Side-chain choices for a nanobody against a molybdate transport regulator

How does a binder grip a mostly helical surface where charged and nonpolar side chains lie side by side? Covering hydrocarbon is generally favorable, but covering a charge or a hydroxyl strips away water that must be compensated for. That is the problem at this site on the target, a molybdate transport system regulatory protein from Bacteroidota. All structures and effects on binding here come from computation, and none has been measured.

The target, possibly one domain of the protein: MENLKIEGYIWLETTNGLKIGRGRAKLLNCIDKTGSIAAAAREIGIPYRKAWGMVKEMNEFSNTALVFKNLGGKNGGGAFLTKEGKKIVEKYKKINGQFILFKSNTL

The starting nanobody: EVQLQASGGGLVQAGGSLRLSCAASRSLSMLLSIGWYRQAPGKQRELVASIDDINGALYPDSVKGRFAISRDNAENTVYLQMNSLKPEDTAVYYCNTEDLDDRSFWGQGTQVTVSS

Computed backbone of the complex, before any changes:
Amino acid sequence: MENLKIEGYIWLETTNGLKIGRGRAKLLNCIDKTGSIAAAAREIGIPYRKAWGMVKEMNEFSNTALVFKNLGGKNGGGAFLTKEGKKIVEKYKKINGQFILFKSNTL
Amino acid sequence: EVQLQASGGGLVQAGGSLRLSCAASRSLSMLLSIGWYRQAPGKQRELVASIDDINGALYPDSVKGRFAISRDNAENTVYLQMNSLKPEDTAVYYCNTEDLDDRSFWGQGTQVTVSS
């Protein structure tokens, strides 16, 4: 008989039911690193429209916006994580890391 | 679809070192994670190292301090440096990755044999 393994994925869920899993966490982390939704989309390999839609959904279905945009015209355009956005990425990092190691345990 | 090619296995004496390589067919930045697993005969496949952009490198206690995972984004390659090898480390080693759609891909294994 084969030994059993723990399998699964973990996500954080906001009060409004938005699920922040690995993909959304990766996009947020990359926006924080690059300062741009377009640059983040290029780096992770998705179309800009998809990345923008993900940001719009995250902002719409969170009590506090996770990403704000600094529109071009004054100091150039950009996108940045809000304090809540940074907090969610940090919480996700901690929990997902624990879950990865938890899944590695033998049952 | 992601193709992975693991290499670098071989025969080594206890206390020795080996470095495994896992070449990916896609930029590492497009992947959610890359992990090294091993499977000894009659045993369950187990994680030995994981690396991603969010968590960095993670290791179970059985190899922590002896194994090190790293990546070279220019070469789309992830490495596993294995030091202070023990006979208990004898196994087939596999690399695995997951893409943004949570699809999992496995490379072919590379045999590591540690003699006493």

Numbering is sequential along each chain and follows no antibody scheme. Each variant is made from, and compared with, the best design so far, called the parent sequence.

What does M30H, in the binder's CDR1, do?

Prediction: The modelled interface improves. Histidine lies against target Ile44 and Gly45 just as methionine does, while binder Asp102 loses contact with target Tyr9. A flat, less flexible side chain may suit this patch, though the contacts show no clear cause. M30H enters the parent sequence.

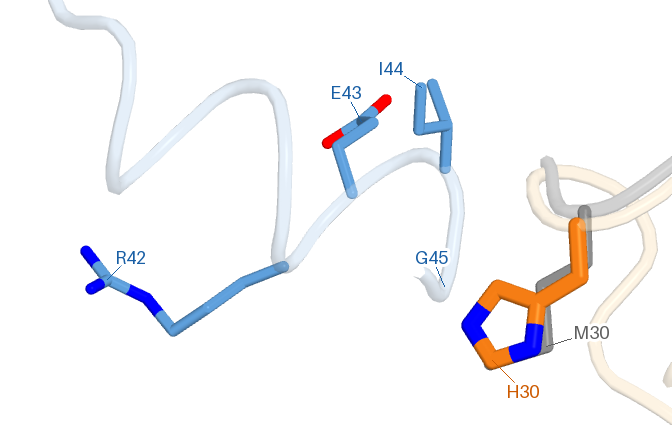
M30H beside target Arg42, Glu43, Ile44 and Gly45, with the old side chain gray, the new one orange and target residues blue. Only one of the repeated predictions is pictured each time, with dashes for its possible hydrogen bonds; the text follows the consensus of the predictions, so the two can differ.

How does L32F, also in CDR1, fare?

Prediction: It is disfavored by the calculation. Both side chains rest on target Arg22 and Lys26. At target Tyr9, binder Glu98 gives up its hydrogen bond and packing while binder Asp102 regains contact, suggesting that the ring shifts CDR3. Leucine stays.

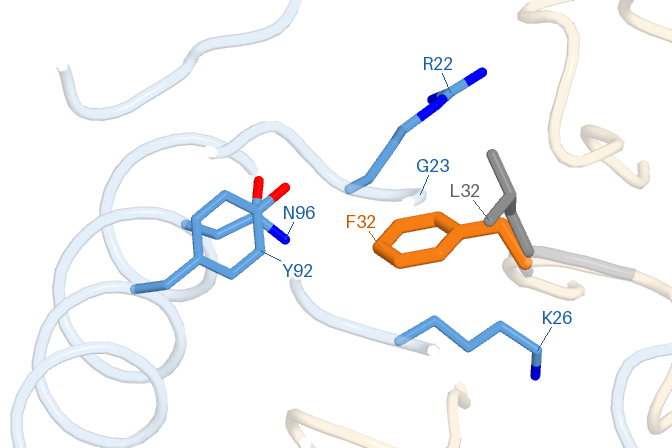
L32F among target Arg22, Gly23, Lys26, Tyr92 and Asn96.

What follows when L31D puts a carboxylate into CDR1?

Prediction: The variant is predicted to bind worse and is dropped. Position 31 hydrogen-bonds to target Lys26 through its backbone in both cases, and the new charge finds no partner. Binder Asp102 regains target Tyr9, but binder Ser29 loses its hydrogen bond and packing with target Glu43, a plausible source of the cost.

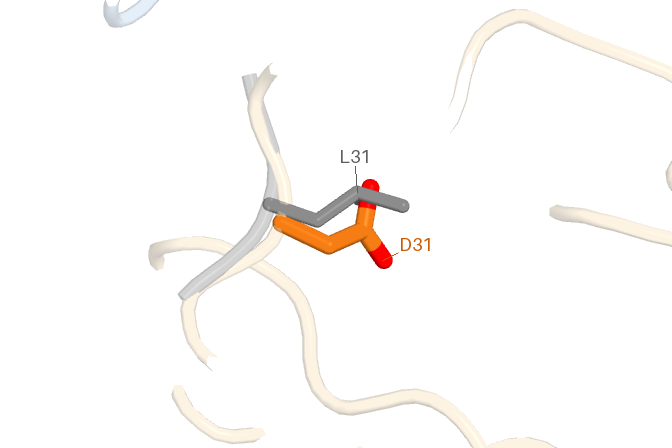
L31D, with no target residue near enough to be drawn.

What if S29Y and L31E in CDR1 are combined with E98I in CDR3?

Prediction: The combination is predicted to be strongly deleterious. In the parent sequence, binder Ser29 and Leu31 make backbone hydrogen bonds to target Lys26, Ser29 also bonds to the backbone of target Glu43, and binder Glu98 engages target Tyr9 and Arg22. The variant cannot be placed reliably on the target, so its contacts are unknown. Removing the serine hydroxyl and the salt bridge to Arg22 may both matter, but no single substitution can be blamed. None is kept.

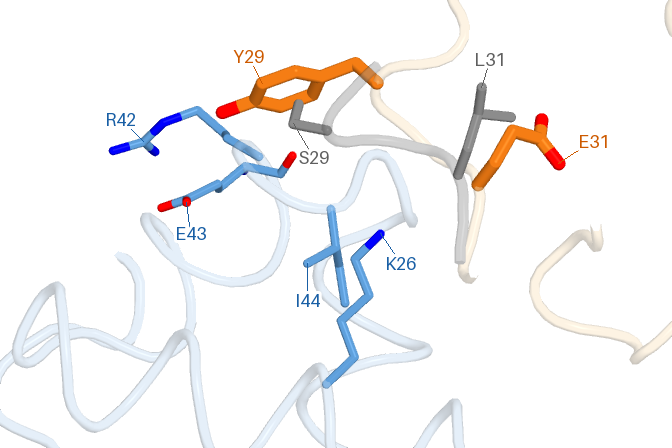
S29Y and L31E near target Lys26, Arg42, Glu43 and Ile44.

How does the single CDR1 substitution S29E compare?

Prediction: It is predicted to impair binding. The backbone bond to target Lys26 and the packing against target Glu43 survive, but the hydrogen bond to the Glu43 backbone goes, and two carboxylates now sit close together. These costs probably outweigh a new contact between binder Gln44 and target Leu4. Serine stays.

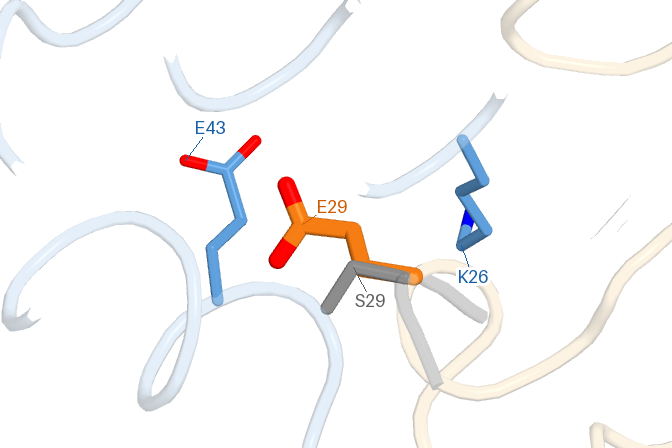
S29E beside target Lys26 and Glu43.

What is the joint effect of L32F and I34M in CDR1 and D102G in CDR3?

Prediction: The set is favored by the calculation, and all three join the parent sequence. Binder Phe32 keeps leucine's contacts with target Arg22 and Lys26, and position 34 has no lasting target contact before or after. Glycine at 102 only grazes Arg22, where aspartate forms a salt bridge, and binder Glu98 again lets go of target Tyr9. These losses do not explain the gain. Since L32F alone is disfavored, one or both companions presumably matter, but their roles cannot be separated.

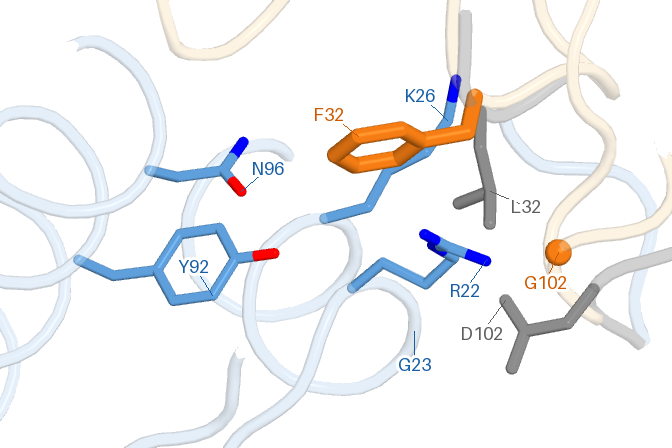
L32F and D102G with target Arg22, Gly23, Lys26, Tyr92 and Asn96.

What happens when F32Y adds a hydroxyl to that CDR1 ring?

Prediction: The modelled interface deteriorates sharply. Tyrosine stays against target Arg22 and hydrogen-bonds to target Tyr92 and Asn96, but leaves target Lys26. Binder Ile54 also trades target Asn29 for Lys26. The new bonds may not repay the cost of dehydrating and accommodating the hydroxyl. Phenylalanine is retained.

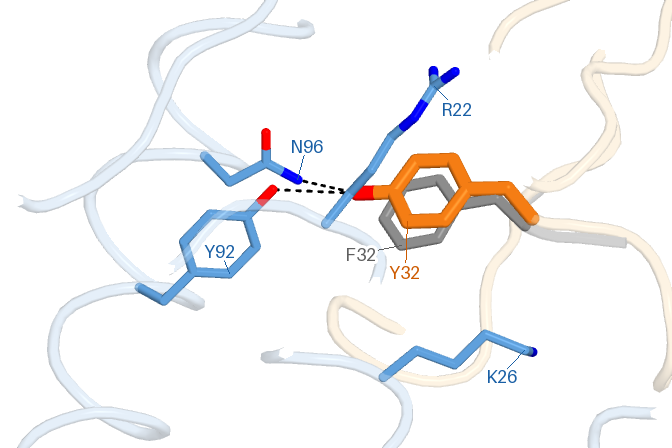
F32Y among target Arg22, Lys26, Tyr92 and Asn96.

How does a positive charge in CDR1, from S29R, behave?

Prediction: This variant is predicted to bind much worse and is discarded. Arginine keeps the backbone bond to target Lys26 and lies against target Glu43, yet forms no salt bridge and loses serine's bond to the Glu43 backbone. With long side chains of either charge disfavored, the position seems to need a short hydrogen-bond donor.

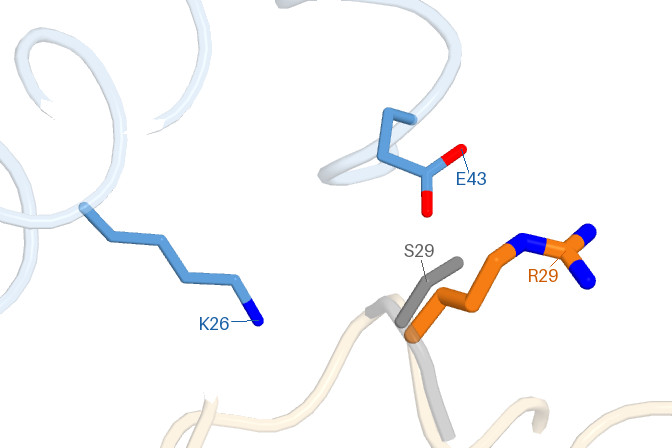
S29R beside target Lys26 and Glu43.

What does H30E do at the next CDR1 position?

Prediction: It is strongly disfavored by the calculation, so histidine stays. Glutamate touches the same target residues, Ile44 and Gly45, so the contacts alone give no reason. A likely difference from both methionine and histidine is that it holds an unpaired negative charge against a largely nonpolar patch.

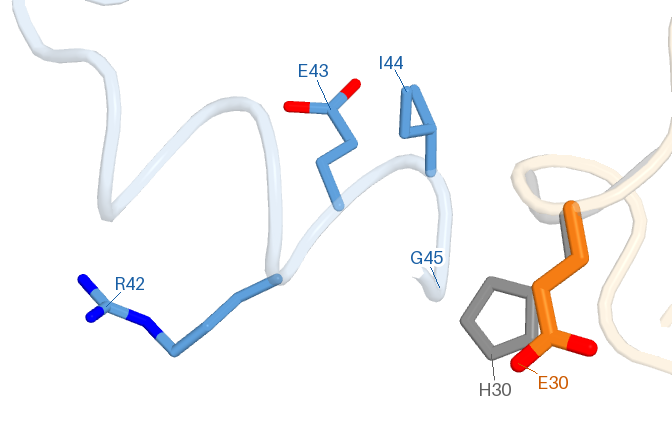
H30E beside target Arg42, Glu43, Ile44 and Gly45.

In CDR2, what is the effect of D53Y?

Prediction: The substitution is predicted to impair binding greatly. Aspartate forms a salt bridge with target Lys26, although it also lies near the like charge of target Glu43. Tyrosine removes that repulsion and keeps the backbone bond to target Asn29, but merely leans on Lys26. New contacts elsewhere, with target Arg22, Lys93 and Thr106, do not compensate. The lost charge pair or the added bulk may be responsible, and aspartate is kept.

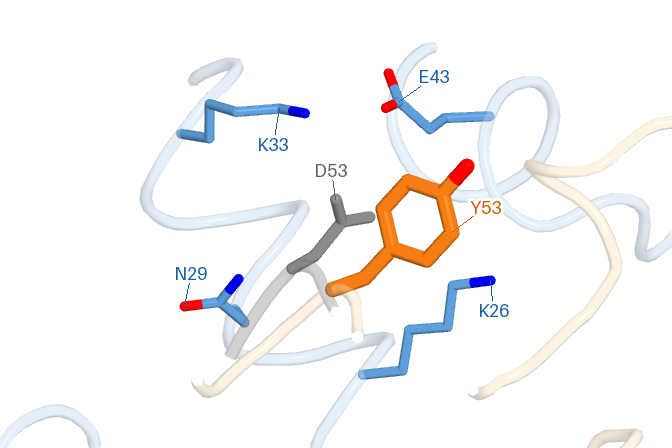
D53Y with target Lys26, Asn29, Lys33 and Glu43.

How does L100Q, which places an amide in CDR3, fare?

Prediction: It is predicted to be deleterious. Leucine's packing against target Lys26 gives way to a hydrogen bond with the backbone of target Ile44. Binder Asp53 loses its salt bridge to Lys26, and binder Ile54 shifts from target Asn29 to that lysine. Leucine, which stays, may help to position the lysine by supporting its hydrocarbon stem.

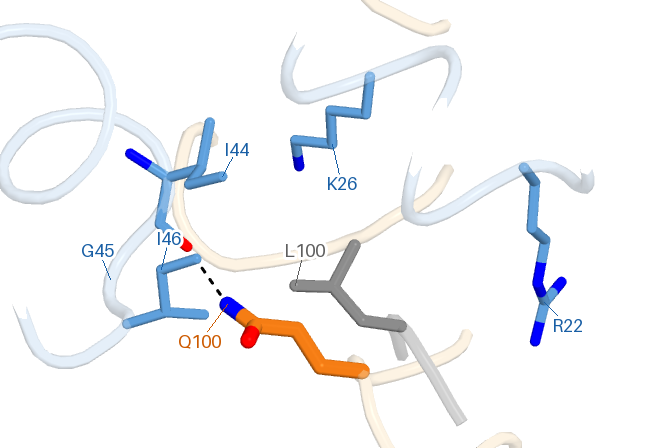
L100Q among target Arg22, Lys26, Ile44, Gly45 and Ile46.

What comes of G102Y, further along CDR3?

Prediction: The substitution is predicted to improve binding and is carried forward. Where glycine hardly reaches target Arg22, tyrosine lies against both Arg22 and target Tyr9 and hydrogen-bonds to the Arg22 backbone. Binder Arg45 and Asp99 gain backbone bonds to target Lys5 and Arg22, respectively. The ring appears to fill space that glycine leaves empty, without needing the charge of the original aspartate.

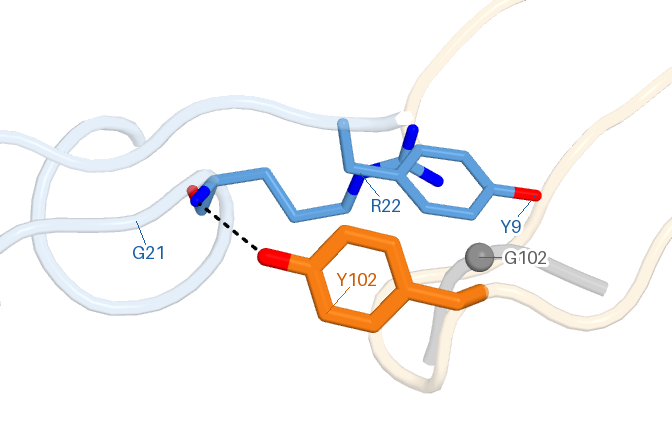
G102Y beside target Tyr9, Gly21 and Arg22.

What if I54D swaps hydrocarbon for charge in CDR2?

Prediction: The change is predicted to be roughly neutral. Isoleucine nestles against target Ala25, Asn29, Tyr92 and Lys93, whereas aspartate hydrogen-bonds to Asn29 and forms salt bridges with target Lys33 and Lys93. Among other shifts, binder Asn55 loses its hydrogen bonds to target Lys93 and Asn96. Gains and losses seem to cancel, and the parent sequence keeps isoleucine.

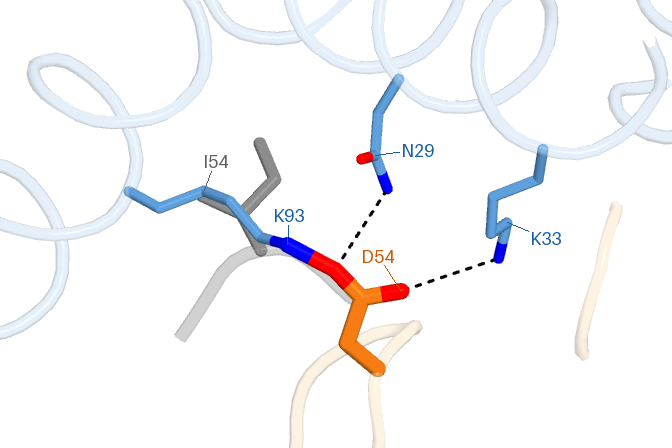
I54D with target Asn29, Lys33 and Lys93, the old binder laid onto the new pose.

What does D52S, also in CDR2, change?

Prediction: The variant is predicted to bind better and becomes the parent sequence. Aspartate only brushes target Ile100, serine makes no persistent contact, and binder Arg45 loses its backbone bond to target Lys5. No new contact accounts for the gain, which may come from removing a charge beside a nonpolar residue.

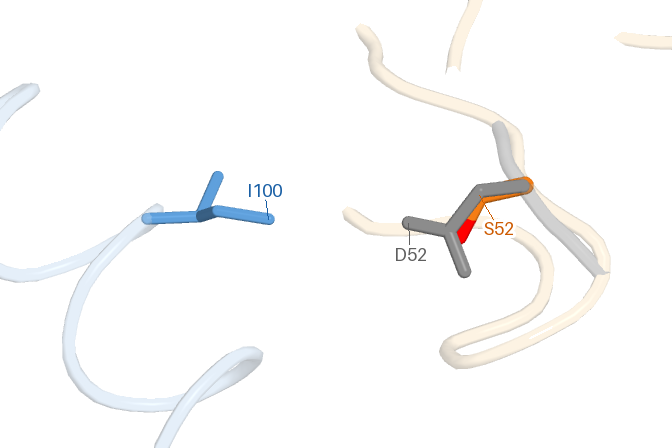
D52S near target Ile100.

What happens when L100G removes a CDR3 side chain?

Prediction: The modelled interface deteriorates greatly, and leucine stays. Glycine gives up the packing against target Lys26 and scarcely meets target Arg22, while binder Tyr102 loses its bond to the Arg22 backbone. Binder Phe32 picks up target Gly23 and Lys26 without making up the loss. Together with L100Q, this suggests that nonpolar bulk matters here, and glycine may also loosen the loop.

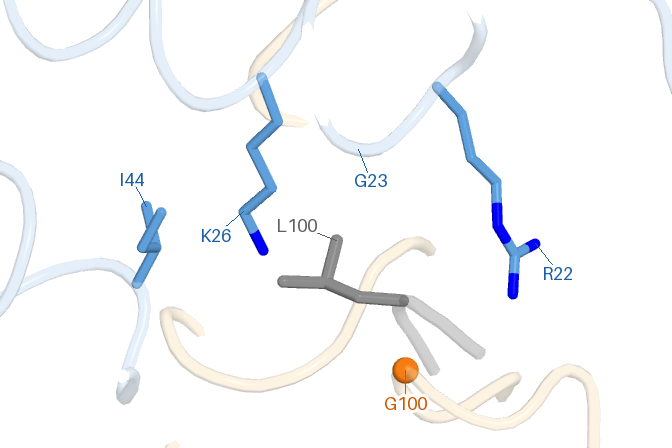
L100G among target Arg22, Gly23, Lys26 and Ile44.

How does F32Y in CDR1 fare now that the binder carries Ser52 and Tyr102?

Prediction: It is predicted to impair binding, though less severely than before, and is not adopted. Both rings rest on target Arg22, and tyrosine again bonds to target Tyr92 and Asn96. This time phenylalanine has no contact with target Lys26 to lose, which strengthens the inference that accommodating the hydroxyl is itself costly.

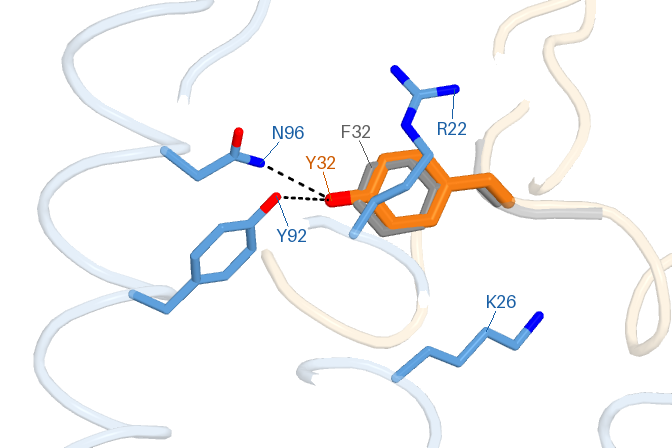
F32Y with target Arg22, Lys26, Tyr92 and Asn96.

The best design overall carries M30H, L32F, I34M, D52S and D102Y. It is predicted to bind far better than the starting nanobody, and its interface is modelled with confidence.

Its sequence: EVQLQASGGGLVQAGGSLRLSCAASRSLSHLFSMGWYRQAPGKQRELVASISDINGALYPDSVKGRFAISRDNAENTVYLQMNSLKPEDTAVYYCNTEDLDYRSFWGQGTQVTVSS

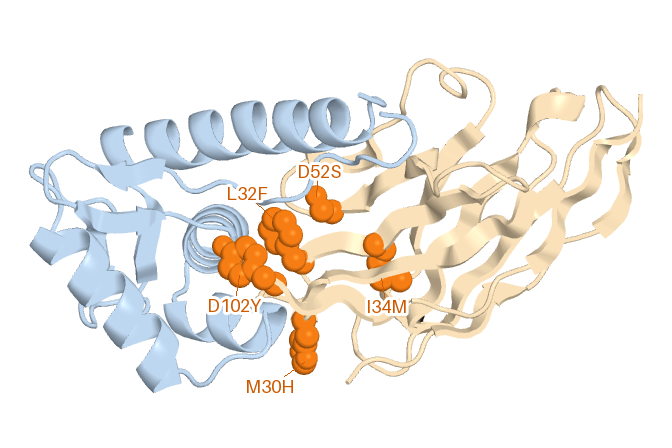
The whole final complex, with the target pale blue, the binder pale orange and side chains that differ from the start as orange spheres.

What, then, does this target want from a binder? The predictions favor nonpolar and aromatic side chains against target Arg22 and Lys26. Binder Phe32 and Tyr102 cover the arginine, which also pairs with binder Glu98, while binder Leu100 supports the lysine. Phe32 is favored over leucine only as part of a combined change. In CDR1, the predictions favor a small hydrogen-bond donor at 29, histidine at 30 against target Ile44 and Gly45, and leucine over aspartate at 31. In CDR2, they favor serine over aspartate at 52 and aspartate over tyrosine at 53, although the salt bridge from 53 is absent in the final model. Position 54 accepts either nonpolar packing or charge pairing. Binder Gln44, Leu47, Asn55, Leu58 and Asp99 also make contacts, but their preferences are untested.

The calculations argue against long charged side chains at binder position 29, acids at 30 and 31, a ring hydroxyl at 32, and glutamine or glycine at 100. Despite the site's many basic residues, an added negative charge or an extra hydrogen bond is not enough in itself to improve predicted binding.